Researcher: The target is a bacterial HEPN domain-containing protein: MMPHEEWLIKAEHDLQAAVMLKSNSNLLDTSVYHTQQCAEKALKAFLVYHKREIEKTHHLKPLLDACSAIDHEFFILKKDVIFLSPFAAEFRYPGECLIPDESDVMSAITSAEKILYFIKRKFL

The starting binder is a nanobody, numbered sequentially along its chain: EVQLQASGGGLVQAGGSLRLSCAASRSSFILSLMGWYRQAPGKQRELVASIYFSSYAEYPDSVKGRFAISRDNAENTVYLQMNSLKPEDTAVYYCNTIAFLTAEFWGQGTQVTVSS

A model of the two together, with the target as the first chain:
């Protein structure tokens, strides 16, 4: 299995987790965390495919910038990356949680899907 | 084995409607991006609708407002409702899936013919 494919599998598992968790109103914050994780891992998959060093970061913006330096078409993901960026940090510490509503979760899942499939298409 | 079969095509007068369906033969529908494409004789295959697993849909301007894609994840089926059909919509319509990892599959087409 190619290294970038290992990252894509993990991204797909995060997306599946987000979709499963959205059905439980007590876990909406955990659901959006997994949408951010899906995006993070999909961007890392692209960087690995192009043999770039992966920074140990949860921040999506630096990852998007690194992808854009290889392929300028990545600029179309900027809005989705900005939207997803706060979801990882918000769930690391109790009392600092973003409490998303169901609409936020649906939008986050859609943004993660857009990023994932944009990147998967680069490998077709 | 993933098999996609597009059906529901036919002959229709301009201004009419058709509903296409595409059934998957396996439950590899989870997390799939499903799409409808069309190809007229002598032209390149073009996307006419796509739908994410979340049911978010995207359309090119040429069909936006006239075509509606939907998916039934329990039945592993995607639909394309085509309204206000024009002779320019005449083509073979194909369904497509991008499934787990980078697995891409195409269905056999169904003919749509729109007479003036």
């Amino acid at each position: 299995m190619m290294p970038h494919e290992e990252w894509l599998i993990k991204a797909e598992h995060d997306l599946q987790a987000a979709v499963m968790l959205k059905s439980n109103s007590n876990l909406l914050d955990t659901s959006v965390y997994h949408t951010q994780q899906c995006a993070e891992k999909a961007l890392k998959a692209f960087l690995v495919y192009h043999k770039r060093e992966i920074e140990k970061t949860h921040h999506l913006k630096p990852l998007l910038d690194a992808c854009s330096a290889i392929d300028h078409e990545f600029f179309i993901l900027k809005k989705d990356v900005i939207f997803l960026s706060p979801f990882a940090a918000e769930f690391r510490y109790p009392g600092e949680c973003l409490i998303p509503d169901e609409s936020d979760v649906m939008s986050a899942i859609t943004s993660a899907e857009k990023i994932l499939y944009f990147i998967k298409r680069k490998f077709l | 084995e993933v098999q996609l079969q597009a059906s529901g095509g036919g002959l229709v007068q301009a201004g009419g409607s058709l509903r296409l369906s595409c059934a998957a033969s396996r439950s590899s529908f989870i997390l799939s991006l499903m799409g409808w494409y069309r190809q007229a004789p002598g032209k390149q295959r073009e996307l006419v609708a796509s739908i994410y697993f979340s049911s978010y849909a995207e359309y090119p301007d040429s069909v936006k407002g006239r075509f509606a894609i939907s998916r039934d994840n329990a039945e592993n089926t995607v639909y394309l409702q085509m309204n206000s059909l024009k002779p320019e919509d005449t083509a073979v319509y194909y369904c497509n899936t991008i499934a787990f990892l980078t697995a891409e599959f195409w269905g056999q087409g169904t003919q749509v013919t729109v007479s003036s």

How does it sit?

Modeller: Every structure and outcome here is computed, with nothing measured in a lab. The binder's loops lie across a helical face. In CDR1, L31 touches target L15 and Q16. CDR2 covers target V19, T110, E113 and K114, while CDR3 reaches target E5, I9, E12, K120, F123 and L124. All three loops meet target Y117.

Researcher: The first round changes S to F at position 32, F to I at 53 and L to V at 101. S32 grazes target Y117, F53 meets V19 and E113, and L101 meets E5, I9, E12 and K120. Is the variant predicted to lose affinity?

Modeller: No, predicted affinity rises greatly, making this the working design. F32 spreads across target L15, Q16, E113 and Y117 as binder L31 lets go. I53 keeps the backbone bond to target E113, and V101 adds L8. The ring plausibly covers surface that serine leaves bare, but the mutations share the credit.

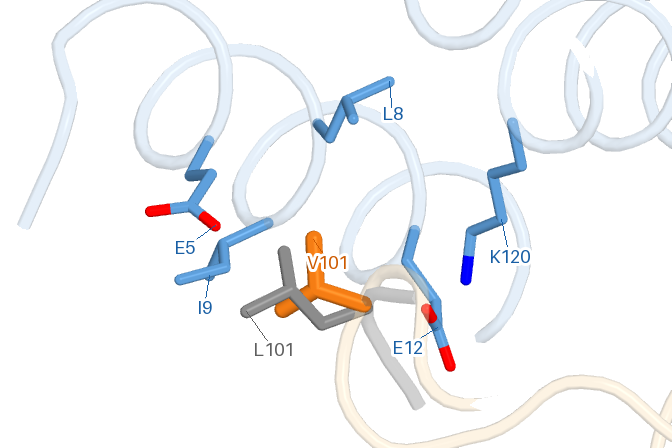
L to V at position 101 near target E5, L8 and I9, with the old side chain gray, the new orange and target residues blue. Dashes in these pictures mark polar contacts in a single prediction; only those that persist from model to model count as bonds in the text.

Researcher: Consider S to Y at position 54, where serine hydrogen-bonds to target T110. Does that raise, lower or preserve predicted binding?

Modeller: It raises it, and the mutation carries forward. Y54 rests on target K22, M106 and I109, and neighbouring binder residues close around V19. Covering this largely nonpolar patch probably outweighs losing the hydrogen bond and a salt bridge from binder E58 to target K114.

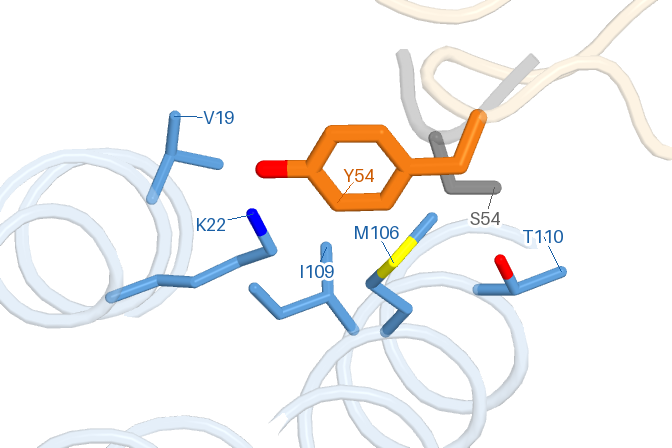
S to Y at position 54 beside target K22, M106, I109 and T110.

Researcher: Take F to L at position 32 and I to Y at 98. F32 spans target L15, Q16, V19, E113 and Y117; I98 touches Y117 and L124. Would this be preferred over the working design?

Modeller: No, the working design is predicted to bind far better. L32 misses target Q16 and V19, Y98 misses L124, and binder T102 leaves target K120 and F123. Thinner packing may be responsible, through either mutation.

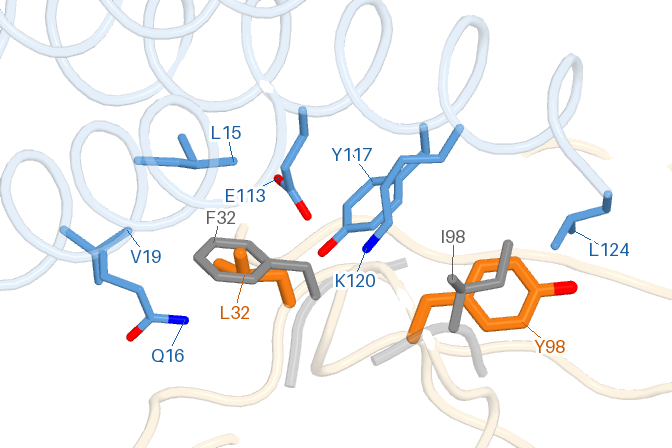
F to L at position 32 and I to Y at 98, with target Q16, V19, Y117 and L124.

Researcher: Y54 lies against target K22, M106 and I109. Does Y to K at position 54 cost affinity?

Modeller: Yes, the predicted loss is large, and no reliable pose emerges. Lysine would bring positive charge to a greasy patch beside target K22, a likely mismatch.

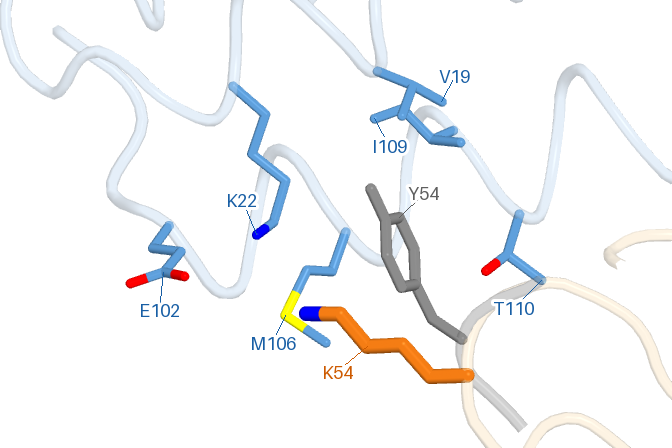
Y to K at position 54, laid onto the earlier pose near target K22, M106 and I109.

Researcher: Consider V to K at position 101 and T to I at 102. V101 packs against target E5, L8 and I9, with a backbone bond to K120; T102 touches K120 and F123. What happens to binding?

Modeller: It falls sharply in the prediction. The pose moves: binder K101 forms salt bridges with the target's D101 and D104, and I102 meets target F83. Lysine may suit that acidic spot better than the original site, though its effect isn't isolated.

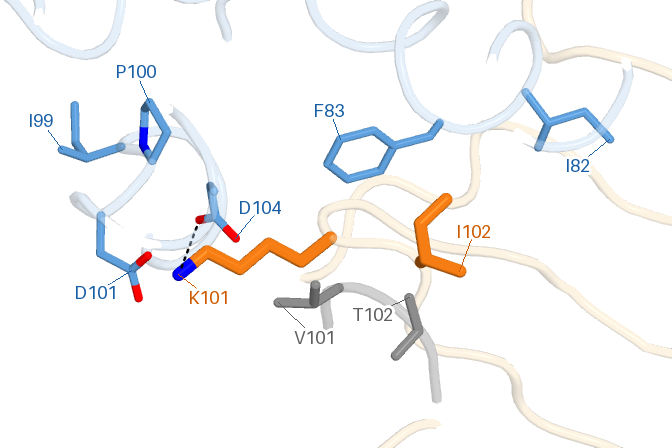
V to K at position 101 and T to I at 102, with the old binder laid onto the new pose near target F83, D101 and D104.

Researcher: Next come F to G at position 32 and L to I at 33. Both old residues touch target Y117 and E113, L33 reaching the latter through a backbone bond. Is this variant preferable?

Modeller: No, predicted binding is far weaker, with no dependable placement. Glycine removes the ring's whole contact surface, a plausible cause, although branching at 33 could also matter.

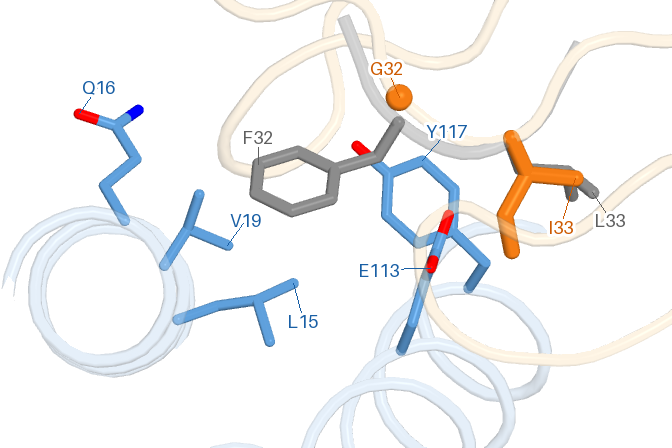
F to G at position 32 and L to I at 33, laid onto the earlier pose near target L15, E113 and Y117.

Researcher: Does affinity drop with F to I at position 32 and Y to L at 54? Those rings cover target L15 and Y117, and M106 and I109, respectively.

Modeller: Yes, the modelled drop is large, and the pose is uncertain. Both replacements remain hydrophobic, so shape or reach may be lacking at one site or both.

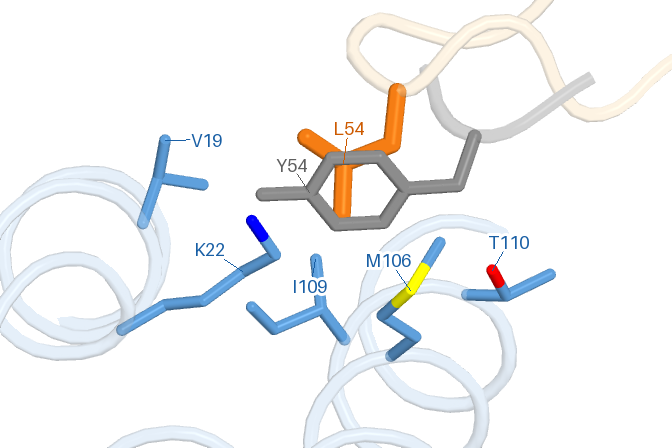
Y to L at position 54 near target K22, M106 and I109.

Researcher: Consider F to R at position 32, Y to F at 52 and Y to N at 54. Y52 touches target T110, E113 and K114, between the patches under F32 and Y54. Is binding raised, lowered or preserved?

Modeller: It is predicted to be much lower, without a trustworthy pose. Arginine and asparagine probably suit those nonpolar patches poorly; the missing hydroxyl at 52 can't be judged separately.

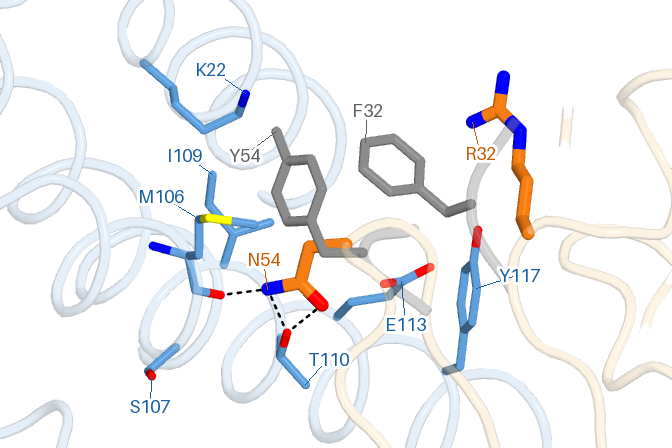
F to R at position 32 and Y to N at 54, with target M106, I109, E113 and Y117.

Researcher: Would I to P at position 30, Y to R at 52 and I to L at 98 be favored? I30 touches target Q16 and V19, Y52 touches T110, E113 and K114, and I98 touches Y117 and L124.

Modeller: No, the working design is far ahead in predicted binding, and the variant finds no convincing pose. Proline could distort CDR1, or arginine could repel target K114, but the cause is unresolved.

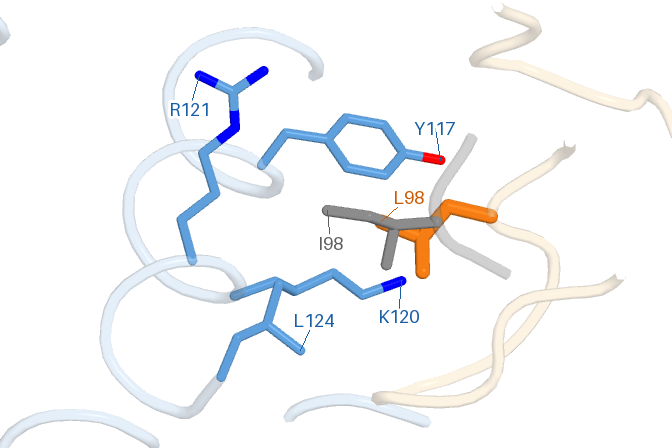
I to L at position 98 beside target Y117, K120 and L124.

Researcher: Now pair Y to L at position 54, over target K22, M106 and I109, with V to T at 101, over E5, L8 and I9. Is affinity lost?

Modeller: No, predicted affinity is about preserved, and the working design stays. L54 covers the same patch, and T101 keeps target L8, I9 and the backbone bond to K120, though contacts with V19 disappear elsewhere. Leucine can evidently serve at 54, which casts suspicion on I32 in the earlier pairing.

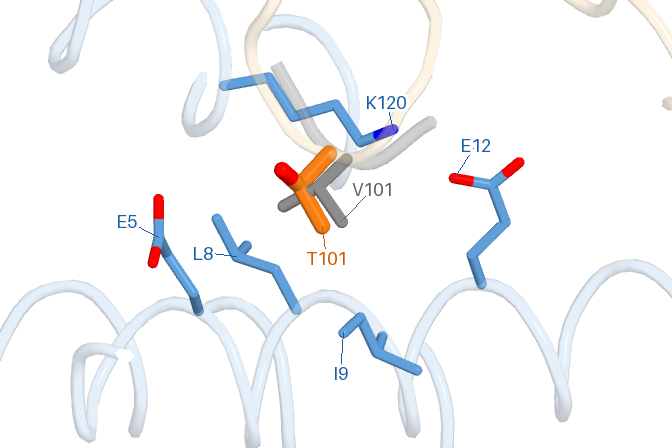
V to T at position 101 near target L8, I9 and K120.

Researcher: Consider I to L at position 30, Y to W at 52 and Y to V at 54. The old residues touch target Q16 and V19; T110, E113 and K114; and K22, M106 and I109. Which way does binding go?

Modeller: Steeply down, by prediction, with no credible pose. Tryptophan might crowd the helix, but that is a guess among simultaneous mutations.

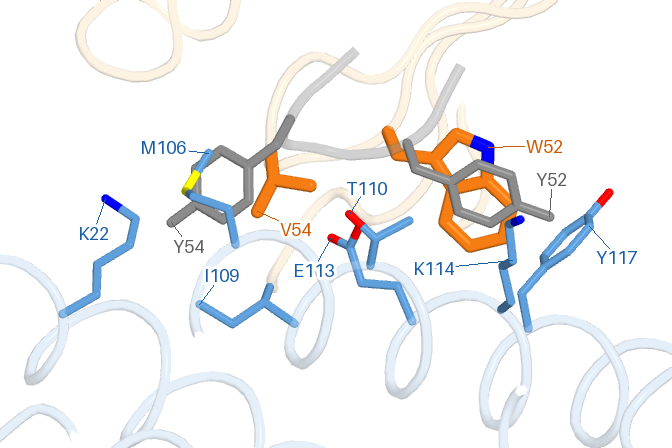
Y to V at position 54 and Y to W at 52, with target M106, I109, E113 and K114.

Researcher: Take I to S at position 30, Y to T at 54 and V to G at 101, which currently touch target Q16 and V19, the M106 patch, and the L8 patch. Would this be preferred?

Modeller: No, neither is predicted to bind better, so nothing carries forward. S30 makes no lasting contact, while T54 touches target M106 and I109 and hydrogen-bonds to T110. G101's backbone bonds to target E12 and K120, and binder T102 bonds to target E5. These polar contacts may offset the lost packing.

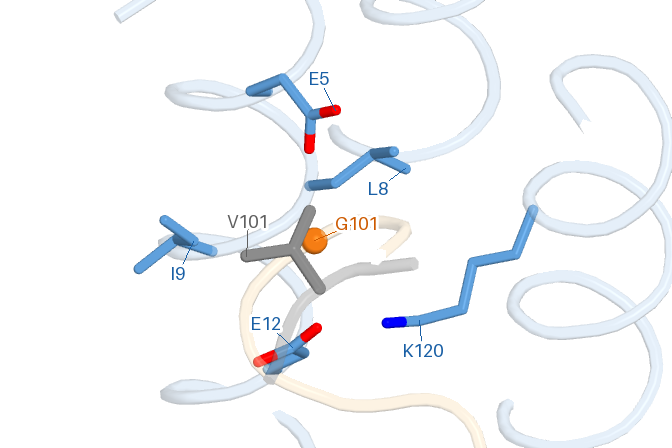
V to G at position 101 with target E5, E12 and K120.

Researcher: I53 packs against target V19 and E113, with a backbone bond to E113. Does I to Y at position 53 weaken binding?

Modeller: No, predicted binding holds about level, and I53 stays. Y53 keeps the V19 contact and the backbone bond, which probably matters more than side-chain shape here.

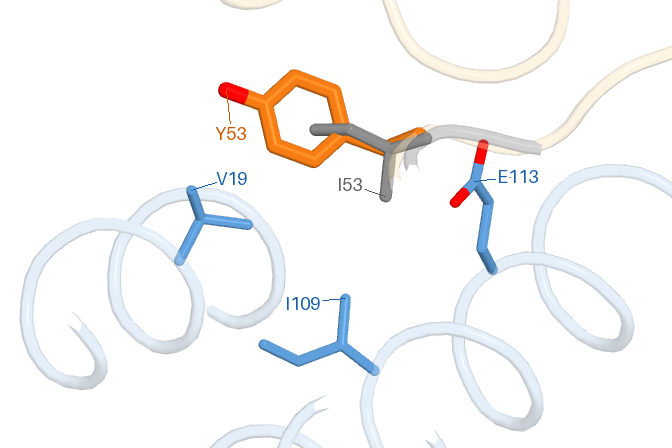
I to Y at position 53 beside target V19, I109 and E113.

Researcher: Consider V to G at position 101 alone, where valine touches target E5, L8 and I9. Does it raise, lower or preserve binding?

Modeller: It lowers predicted binding greatly, leaving no well-defined pose. Glycine removes packing and may loosen the loop. Its earlier tolerance apparently depends on the accompanying mutations.

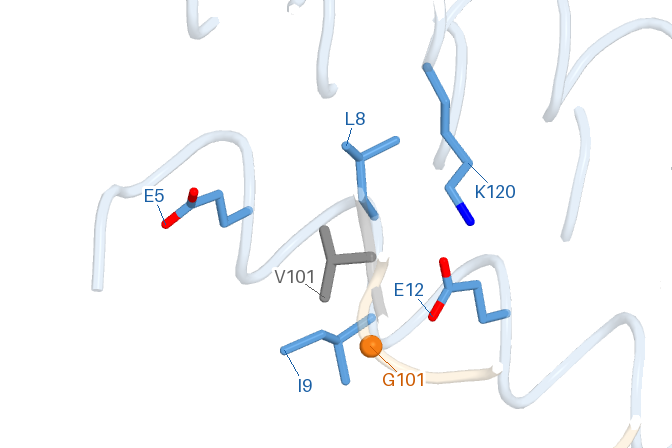
V to G at position 101 near target E5, L8 and I9.

Researcher: Would V to G at position 101 with T to L at 102 be preferred? V101 covers target E5, L8 and I9, and T102 touches K120 and F123.

Modeller: Yes, it is predicted to bind better and becomes the working design. L102 nestles among target E5, L8, K120, F123 and L124, while G101's backbone bonds to E12 and K120. Binder F29 also gains target E12 and Q16. Leucine is the only difference from the previous round, so it likely supplies the anchor that glycine gives up. Whether it needs glycine is untested.

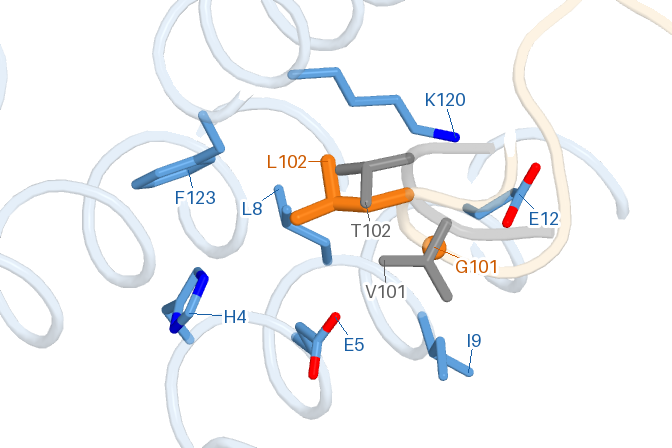
T to L at position 102 and V to G at 101, with target L8, E12, K120 and F123.

Researcher: Take S to Q at position 28, I to R at 53 and L to H at 102. S28 brushes target Q16, I53 meets E113, and L102 fills the site by L8 and F123. Is affinity lost?

Modeller: Yes, heavily in the prediction, and the placement is unreliable. Polar histidine may be a poor substitute for the leucine anchor, though the other mutations could contribute.

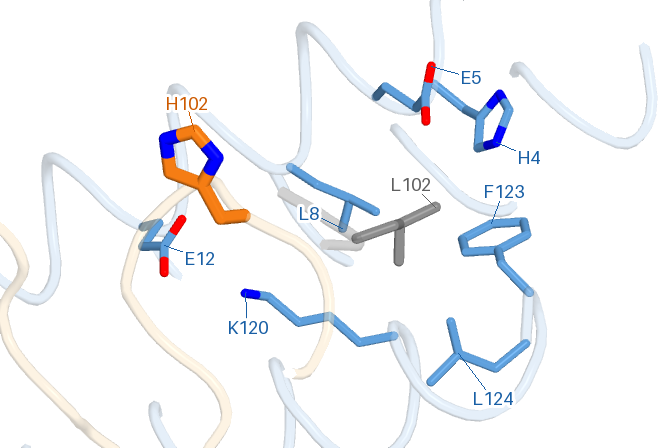
L to H at position 102, laid onto the earlier pose near target L8, F123 and L124.

Researcher: Consider I to V at position 30. I30 packs against target Q16 and V19, with a backbone bond to Q16. How does binding respond?

Modeller: Predicted binding is about preserved, so I30 stays. V30 keeps its hold on target Q16 but misses V19, suggesting that contact is dispensable.

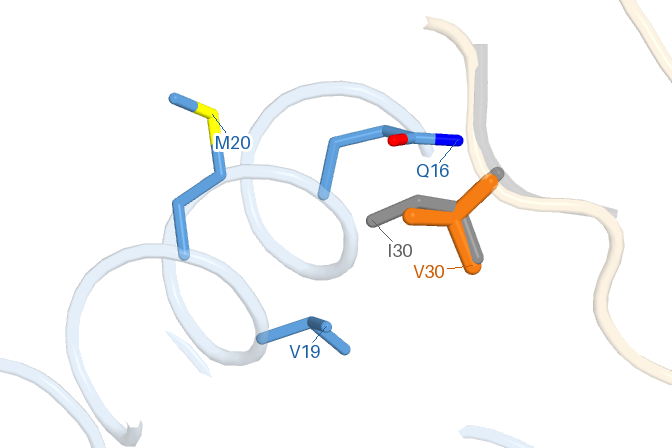
I to V at position 30 beside target Q16, V19 and M20.

Researcher: Which design is best overall?

Modeller: The one carrying F32, I53, Y54, G101 and L102. It has a confidently modelled interface and is predicted to bind far better than the start: EVQLQASGGGLVQAGGSLRLSCAASRSSFILFLMGWYRQAPGKQRELVASIYIYSYAEYPDSVKGRFAISRDNAENTVYLQMNSLKPEDTAVYYCNTIAFGLAEFWGQGTQVTVSS

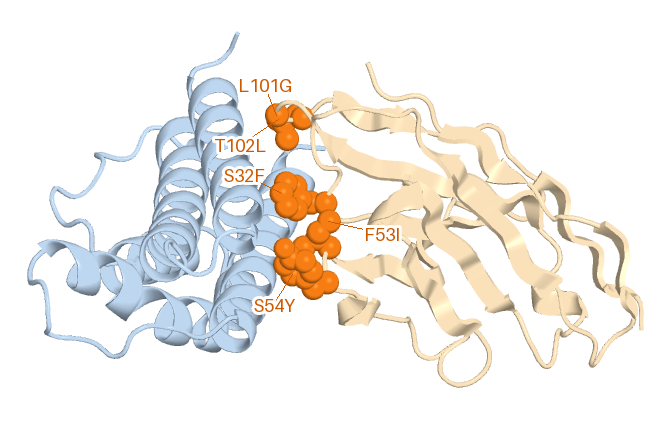
The whole final complex, target pale blue and binder pale orange, with side chains that differ from the start as orange spheres.

Researcher: What does this target want from a binder?

Modeller: The predictions favor hydrophobic anchors supported by backbone hydrogen bonds. Binder position 32 is best served by phenylalanine, spanning target L15, V19 and Y117; every replacement for it fares badly, though always alongside other mutations. Position 54 favors tyrosine over target M106 and I109, with leucine or threonine tolerated in some combinations. Position 102 favors leucine against target L8, F123 and L124, paired with glycine at 101 bonding to E12 and K120.

Binder positions 30 and 53 allow some variety in hydrophobic side chains, with their backbone bonds to target Q16 and E113 intact. Keeping Y52 and I98 is prudent, although neither is tested alone. The predictions argue against lysine at 54, probably against charge at the other anchors, and against stripping the side chain from 101 without compensating contacts.